Researcher: The target is the acyl-coenzyme A thioesterase THEM4 from Bacillota, and the binder is a nanobody.

Target sequence: METAYDTNHCFGCGRDNPIGLKLDMKMEGDHCVAYFTPKAEHESYGDRMHGGLTSTLLDEVMGDYVFRIAGKPAYTARLEIRFRSAIRIGETVKVEGWPEVHRGRLFIMKGKITHADGTPAAEAKAEMMLAK

Starting nanobody: QVQLQESGGGLVQPGGSLRLSCAASGFTIRGYVMSWVRQAPGEGREWVSSIIASIGTTYYDDSVKGRFTIARDNVKNTLYLLMDSLKSDDTAVYYCTTRKGFSSSGPGGGVWGQGTQVTVSS

The predicted pose of the binder on its target:
Amino acid sequence: METAYDTNHCFGCGRDNPIGLKLDMKMEGDHCVAYFTPKAEHESYGDRMHGGLTSTLLDEVMGDYVFRIAGKPAYTARLEIRFRSAIRIGETVKVEGWPEVHRGRLFIMKGKITHADGTPAAEAKAEMMLAK
Amino acid sequence: QVQLQESGGGLVQPGGSLRLSCAASGFTIRGYVMSWVRQAPGEGREWVSSIIASIGTTYYDDSVKGRFTIARDNVKNTLYLLMDSLKSDDTAVYYCTTRKGFSSSGPGGGVWGQGTQVTVSS
């Protein structure tokens, strides 16, 4: 019926991407939520997850929220990330995205990653634009 | 078996009102973002409105904002679209949908209804 946007090979959530992160994202209240446990291949150094992958996790949950609302991709125009503490290989973290502002095709999105004890690992703000 | 079934469409004059209903069966809407999408003849599908069923937060496309109201009843497992100040441009088949499955890792897409025709003609 509606033209489907195929995400099977998405690096963030695609189940068919052999090197993808395979995030399992779902709604919990007004947040899009996933849990992620980095493996050895996600390492930067010193048993720390690469900061670029931290950015991918945040971008993915914020974008999935918008997709669930409007049914089409949102393109990230701006992404600001504050790295608060290292995410260790083998550590499961909680990744969340939610909107701050919705105006026309623009969503100002917020995101965060928290350790199991609730302390912050990273925080994000993004400007995401719905496709026309 | 999961289903969405729309009803309440019809023929109406410009300026008129309609209330669409969408009954869900085989799953509970509370876990989803529920949406209305419309398709005019020869056109692609156009997003109309969405609601986060658990908490009631709503979103509207600019073309319907102020004229349409999305609502849900988690007890009746039903989604609604209240349409006021209808225009000829609102003529379309209206679909109720989840868009996506409950989680992004599972197989399959969202649940879609069969649609209900809304015709606004002078």
């Amino acid at each position: 019926m509606e033209t489907a946007y195929d995400t099977n090979h998405c690096f963030g959530c695609g189940r068919d991407n052999p090197i993808g992160l395979k995030l399992d994202m779902k709604m919990e209240g007004d947040h899009c939520v996933a849990y992620f446990t980095p493996k050895a291949e996600h390492e930067s150094y010193g048993d720390r997850m690469h900061g670029g992958l931290t950015s991918t996790l945040l971008d993915e949950v914020m974008g999935d929220y918008v997709f669930r609302i409007a049914g089409k991709p949102a393109y990230t125009a701006r992404l600001e990330i504050r790295f608060r503490s290292a995410i260790r290989i083998g550590e499961t973290v909680k990744v969340e995205g939610w909107p701050e502002v919705h105006r026309g095709r623009l969503f100002i999105m917020k995101g965060k990653i928290t350790h199991a004890d609730g302390t912050p690992a990273a925080e994000a703000k993004a400007e995401m634009m719905l496709a026309k | 078996q999961v289903q969405l079934q729309e009803s309440g469409g019809g023929l109406v004059q410009p300026g008129g009102s309609l209330r669409l209903s969408c009954a869900a069966s085989g799953f509970t809407i509370r876990g989803y973002v529920m949406s209305w999408v419309r398709q005019a003849p020869g056109e692609g599908r156009e997003w109309v409105s969405s609601i986060i069923a658990s908490i009631g937060t709503t979103y509207y496309d600019d073309s319907v904002k102020g004229r349409f109201t999305i609502a849900r009843d988690n007890v009746k497992n039903t989604l609604y679209l209240l349409m006021d100040s209808l225009k000829s441009d609102d003529t379309a088949v209206y679909y109720c949908t989840t868009r996506k499955g409950f989680s992004s890792s599972g197989p399959g897409g969202g649940v879609w209804g069969q649609g209900t025709q809304v015709t606004v003609s002078s």

Where do they meet?

Modeller: At a helical stretch of the target and its neighbouring strands and loops. All structures and binding changes here are computed predictions, not laboratory measurements. Numbering is sequential along each chain, without an antibody scheme.

Researcher: True or false: S50->G, in the binder's CDR2, is predicted to favor binding.

Modeller: False; it strongly disfavors predicted binding. Serine rests against target I69 and hydrogen-bonds to its backbone, whereas glycine only grazes it. Contacts also rearrange elsewhere, but the missing hydroxyl probably matters.

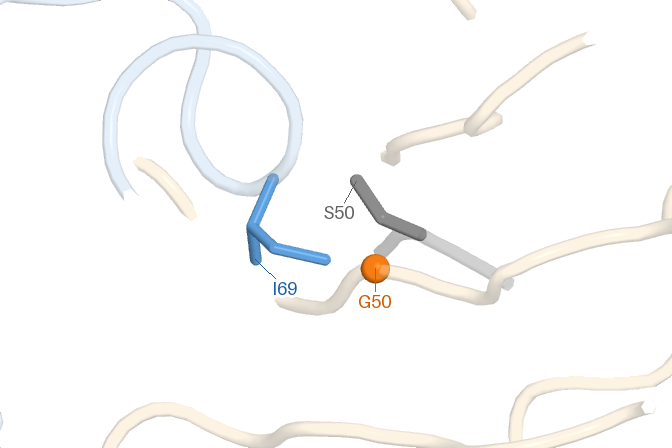
Binder S50->G beside target I69, with the old side chain gray, the new one orange and the target blue. Dashes in these pictures mark polar contacts in a single prediction; the description keeps to bonds found in a majority of the models.

Researcher: Tell me plainly whether S50->M helps or harms.

Modeller: It greatly harms predicted binding. The variant has no reliable placement, so its contacts are unknown. Methionine cannot reproduce serine's bond to target I69 and may be too long.

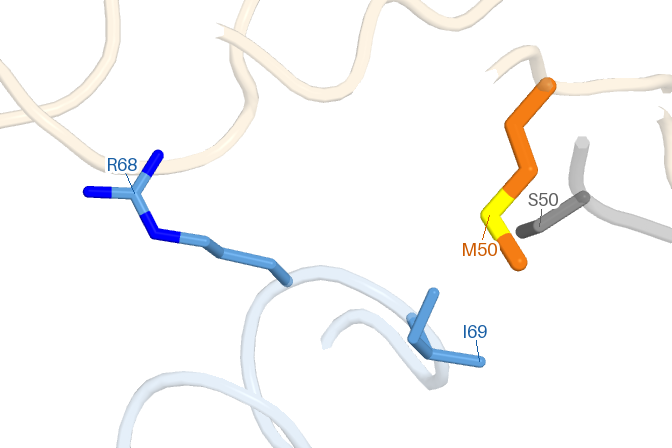
Binder S50->M with target R68 and I69.

Researcher: I only have budget for predicted improvements. Does V33->N, in CDR1, qualify?

Modeller: It doesn't; predicted binding falls sharply. Valine nestles against target M27, R68 and I69. Polar asparagine may suit that largely greasy patch poorly, though the modelled arrangement is too uncertain to tell.

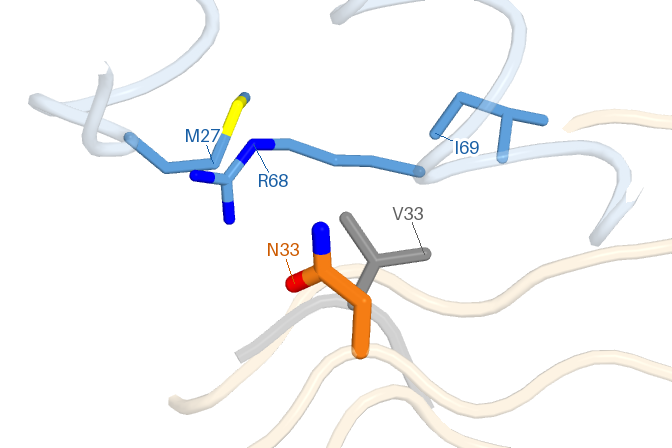
Binder V33->N with target M27, R68 and I69.

Researcher: Could S50->W give a tighter hold?

Modeller: No, a much looser hold is predicted, with no dependable docking. The bulky indole presumably cannot fit where serine meets target I69.

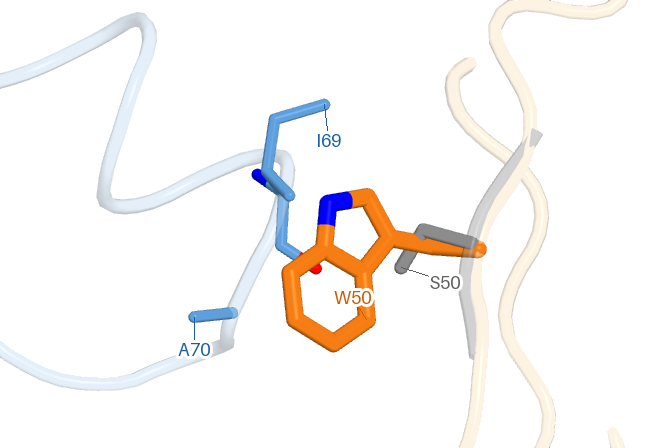
Binder S50->W, laid onto the earlier design's pose, with target I69 and A70.

Researcher: True or false: K100->L, in CDR3, is expected to favor binding.

Modeller: False; predicted binding weakens. Lysine forms a salt bridge with target D64 and touches target F67 and R68, while leucine finds no lasting partner. Binder R99 also loses its contacts, so removing the charge may unsettle the loop.

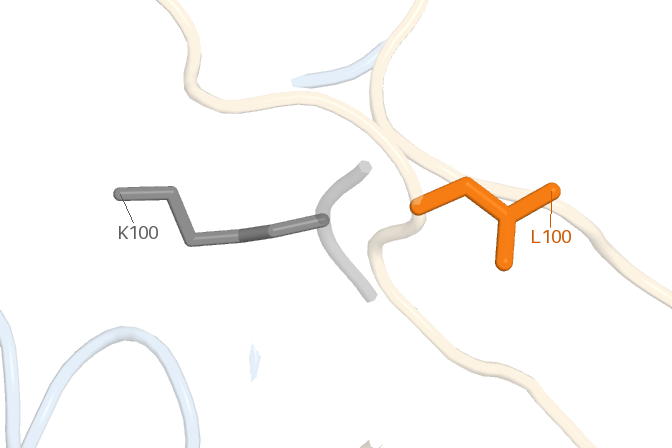
Binder K100->L, with the old binder laid onto the new pose.

Researcher: Does S50->R help or harm?

Modeller: It harms predicted binding severely. Arginine still touches target I69 and gains a salt bridge to target E2, but serine's hydrogen bond disappears. The nanobody shifts, and its V33 and W47 lose I69. A new charge pair apparently cannot repay that disruption.

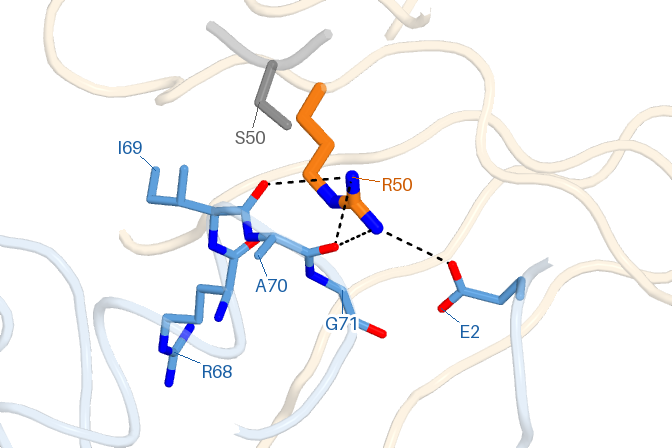
Binder S50->R with target E2 and R68 through G71.

Researcher: Does V33->E earn a place in my budget?

Modeller: It doesn't; expected binding drops steeply, and no trustworthy arrangement emerges. Burying a carboxylate where valine meets target M27 and I69 is probably costly, even with target R68 nearby.

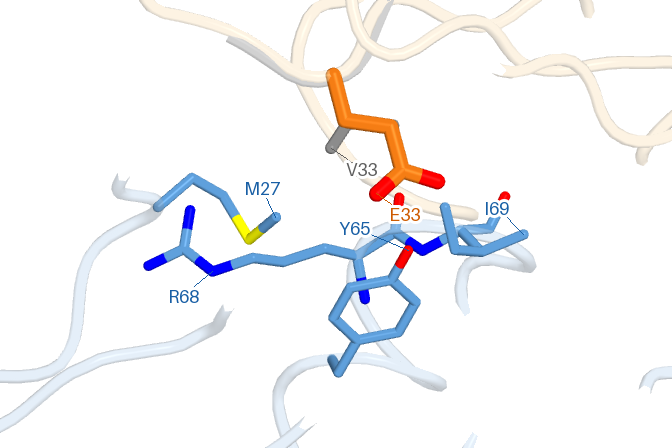
Binder V33->E, laid onto the earlier design's pose, with target M27, Y65, R68 and I69.

Researcher: Could R30->S, in CDR1, tighten the hold?

Modeller: Yes, the predicted hold is tighter, making this the best design so far. Neither arginine nor serine consistently touches the target, so direct contacts don't explain the gain.

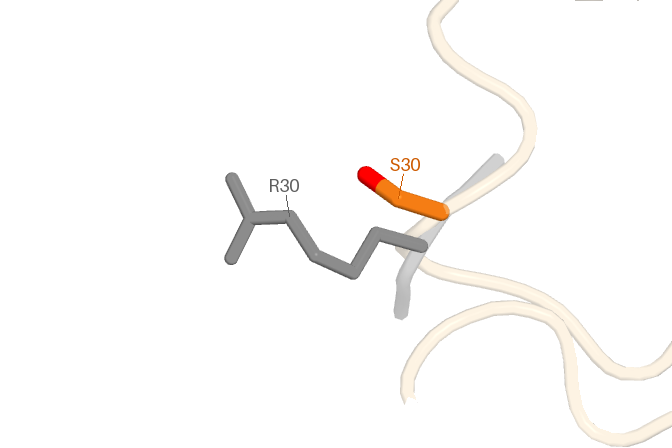
Close-up of binder R30->S.

Researcher: True or false: with that replacement kept, R99->G in CDR3 is predicted to favor binding.

Modeller: False; modelled binding is far weaker. Here arginine lies against target R68 and G71 and hydrogen-bonds to the backbone of target A70. Glycine keeps none of this and the nanobody moves, suggesting that arginine anchors its orientation.

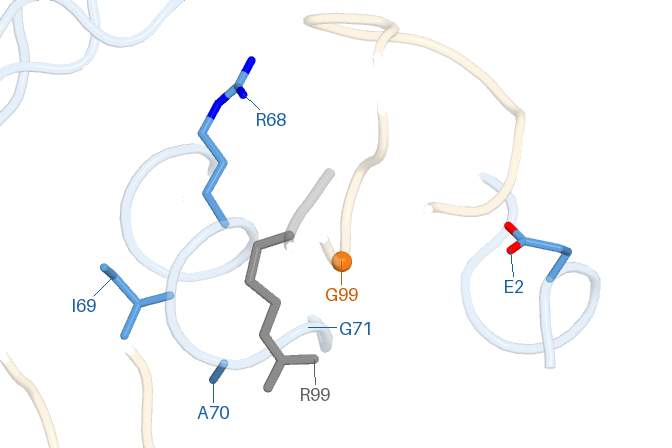
Binder R99->G with target E2 and R68 through G71.

Researcher: Plainly, does F102->R in CDR3 help or harm?

Modeller: It helps predicted binding and is carried forward. Phenylalanine touches target T7, C13, M25, G63, D64 and F67. Arginine gives up C13, M25 and G63, but keeps the others, including hydrogen bonds from its own backbone to T7 and D64. It adds a salt bridge to target E60, which plausibly outweighs the lost packing in this acidic spot.

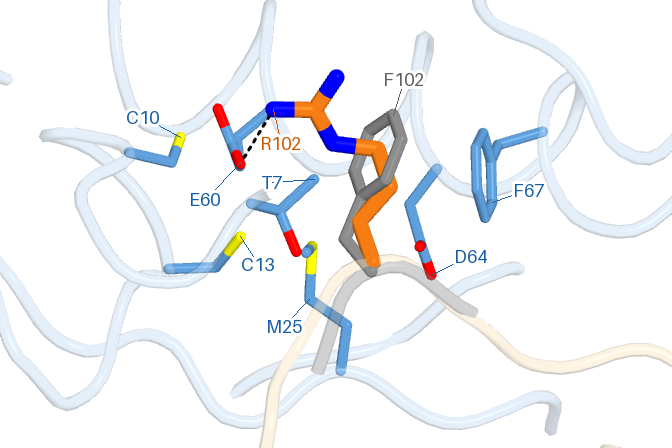
Binder F102->R with target T7, C13, M25, E60, D64 and F67.

Researcher: Would R102->L then qualify for my budget?

Modeller: It wouldn't; predicted binding falls a long way. Leucine loses the bridge to target E60, the backbone bonds and the packing, and binder S103 releases target M25. Binder K100 regains target D64, apparently without compensating. Hydrophobicity alone seems insufficient, and arginine stays.

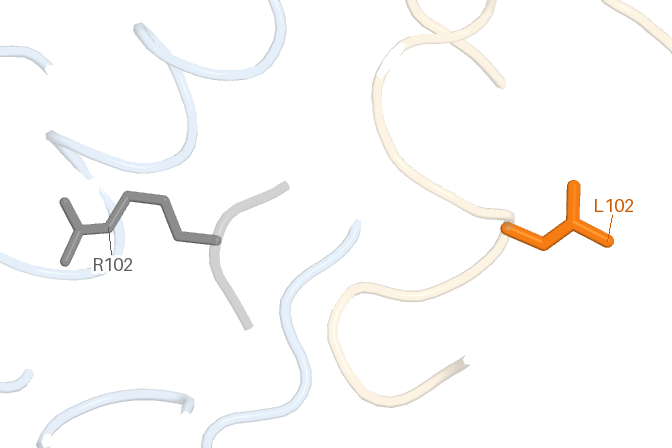
Binder R102->L, with the old binder laid onto the new pose.

Researcher: Could I52->Y, in CDR2, give a firmer hold?

Modeller: No, the modelled hold is looser. Isoleucine sits against target D30 and Y65; tyrosine instead reaches target M27 and hydrogen-bonds to the backbone of target G29. The larger ring may displace its neighbours, since binder V33, I55 and Y59 all lose interactions, including Y59's hydrogen bond to target Y65.

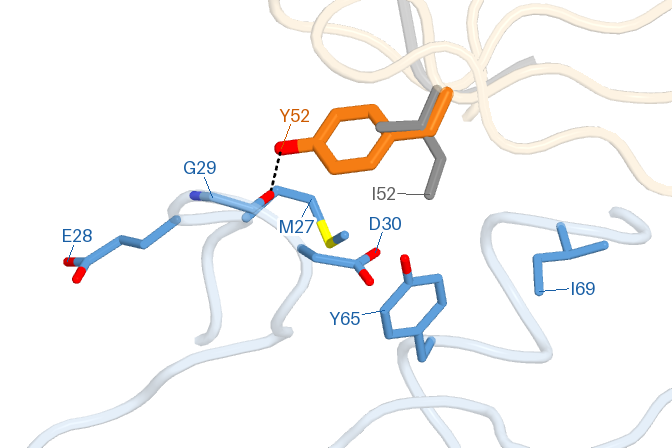
Binder I52->Y with target M27 through D30, Y65 and I69.

Researcher: True or false: I55->T, also in CDR2, is expected to favor binding.

Modeller: True; predicted binding improves, and this becomes the best design so far. Threonine preserves isoleucine's packing against target G29 and D30 while adding a hydrogen bond to D30, as does binder T57. A hydroxyl likely suits that carboxylate better than a purely hydrocarbon side chain.

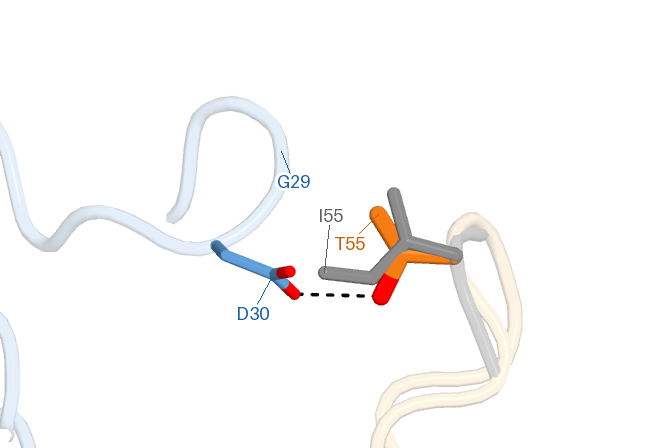
Binder I55->T with target G29 and D30.

Researcher: Tell me whether V33->I helps or harms.

Modeller: It harms predicted binding. In this design valine touches target R68 and I69, and isoleucine adds target M27. However, binder T55 and T57 lose their hydrogen bonds to target D30, so the extra bulk may nudge CDR2 out of place.

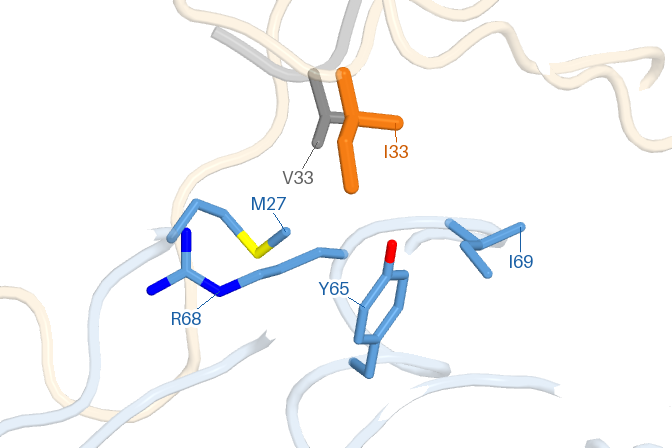
Binder V33->I with target M27, Y65, R68 and I69.

Researcher: Does S105->R, in CDR3, qualify for the budget?

Modeller: It doesn't; predicted binding is about level, so serine stays. Serine hydrogen-bonds to target T7, whereas arginine leans against target R15. The new packing may be offset by the lost bond and the nearness of like charges.

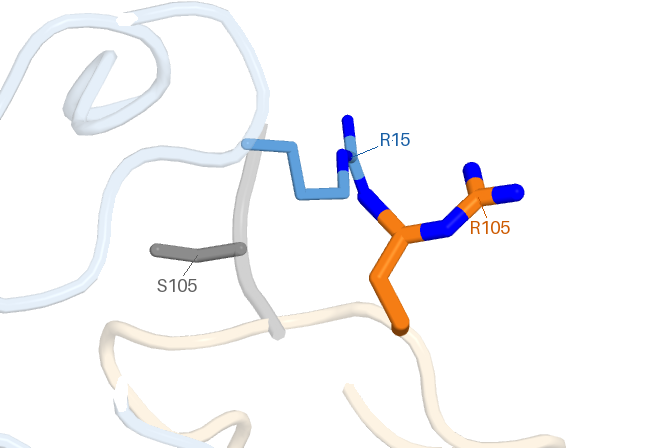
Binder S105->R near target R15, with the old binder laid onto the new pose.

Researcher: Which design is best overall?

Modeller: The one combining R30->S, F102->R and I55->T. Its predicted binding is far better than the starting nanobody's, and its interface is confidently modelled.

Final sequence: QVQLQESGGGLVQPGGSLRLSCAASGFTISGYVMSWVRQAPGEGREWVSSIIASTGTTYYDDSVKGRFTIARDNVKNTLYLLMDSLKSDDTAVYYCTTRKGRSSSGPGGGVWGQGTQVTVSS

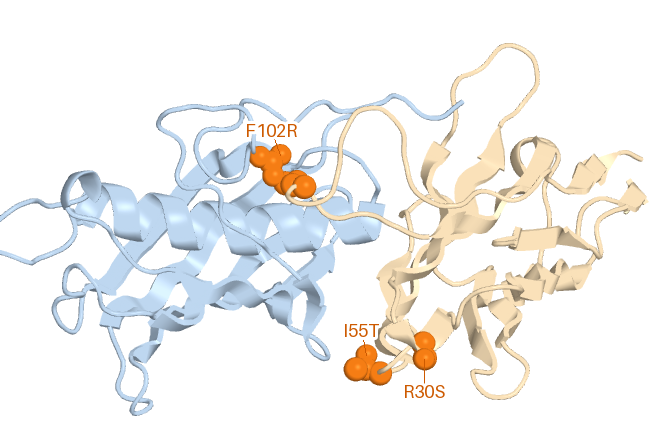
The whole final complex, target pale blue and binder pale orange, with side chains that differ from the start as orange spheres.

Researcher: What does this target want from a binder?

Modeller: The predictions favor a close fit around target I69: a small hydrogen-bonding serine at binder position 50 and a compact, nonpolar valine at 33. Binder W47 and Y59 add aromatic packing there, though no variant tests them. Near target D30, they favor isoleucine at binder position 52 and threonine's hydroxyl at 55. In CDR3, they favor arginine at 99 for the backbone of target A70 and arginine at 102 for target E60. Lysine is preferred to leucine at binder position 100, and serine to arginine at 30, although neither steadily contacts the target in the final model.

The predictions argue against glycine at binder positions 50 and 99, extra bulk at 33, 50 and 52, polar side chains at 33, and leucine at 102. A new contact tends not to pay when it costs neighbouring residues their hydrogen bonds.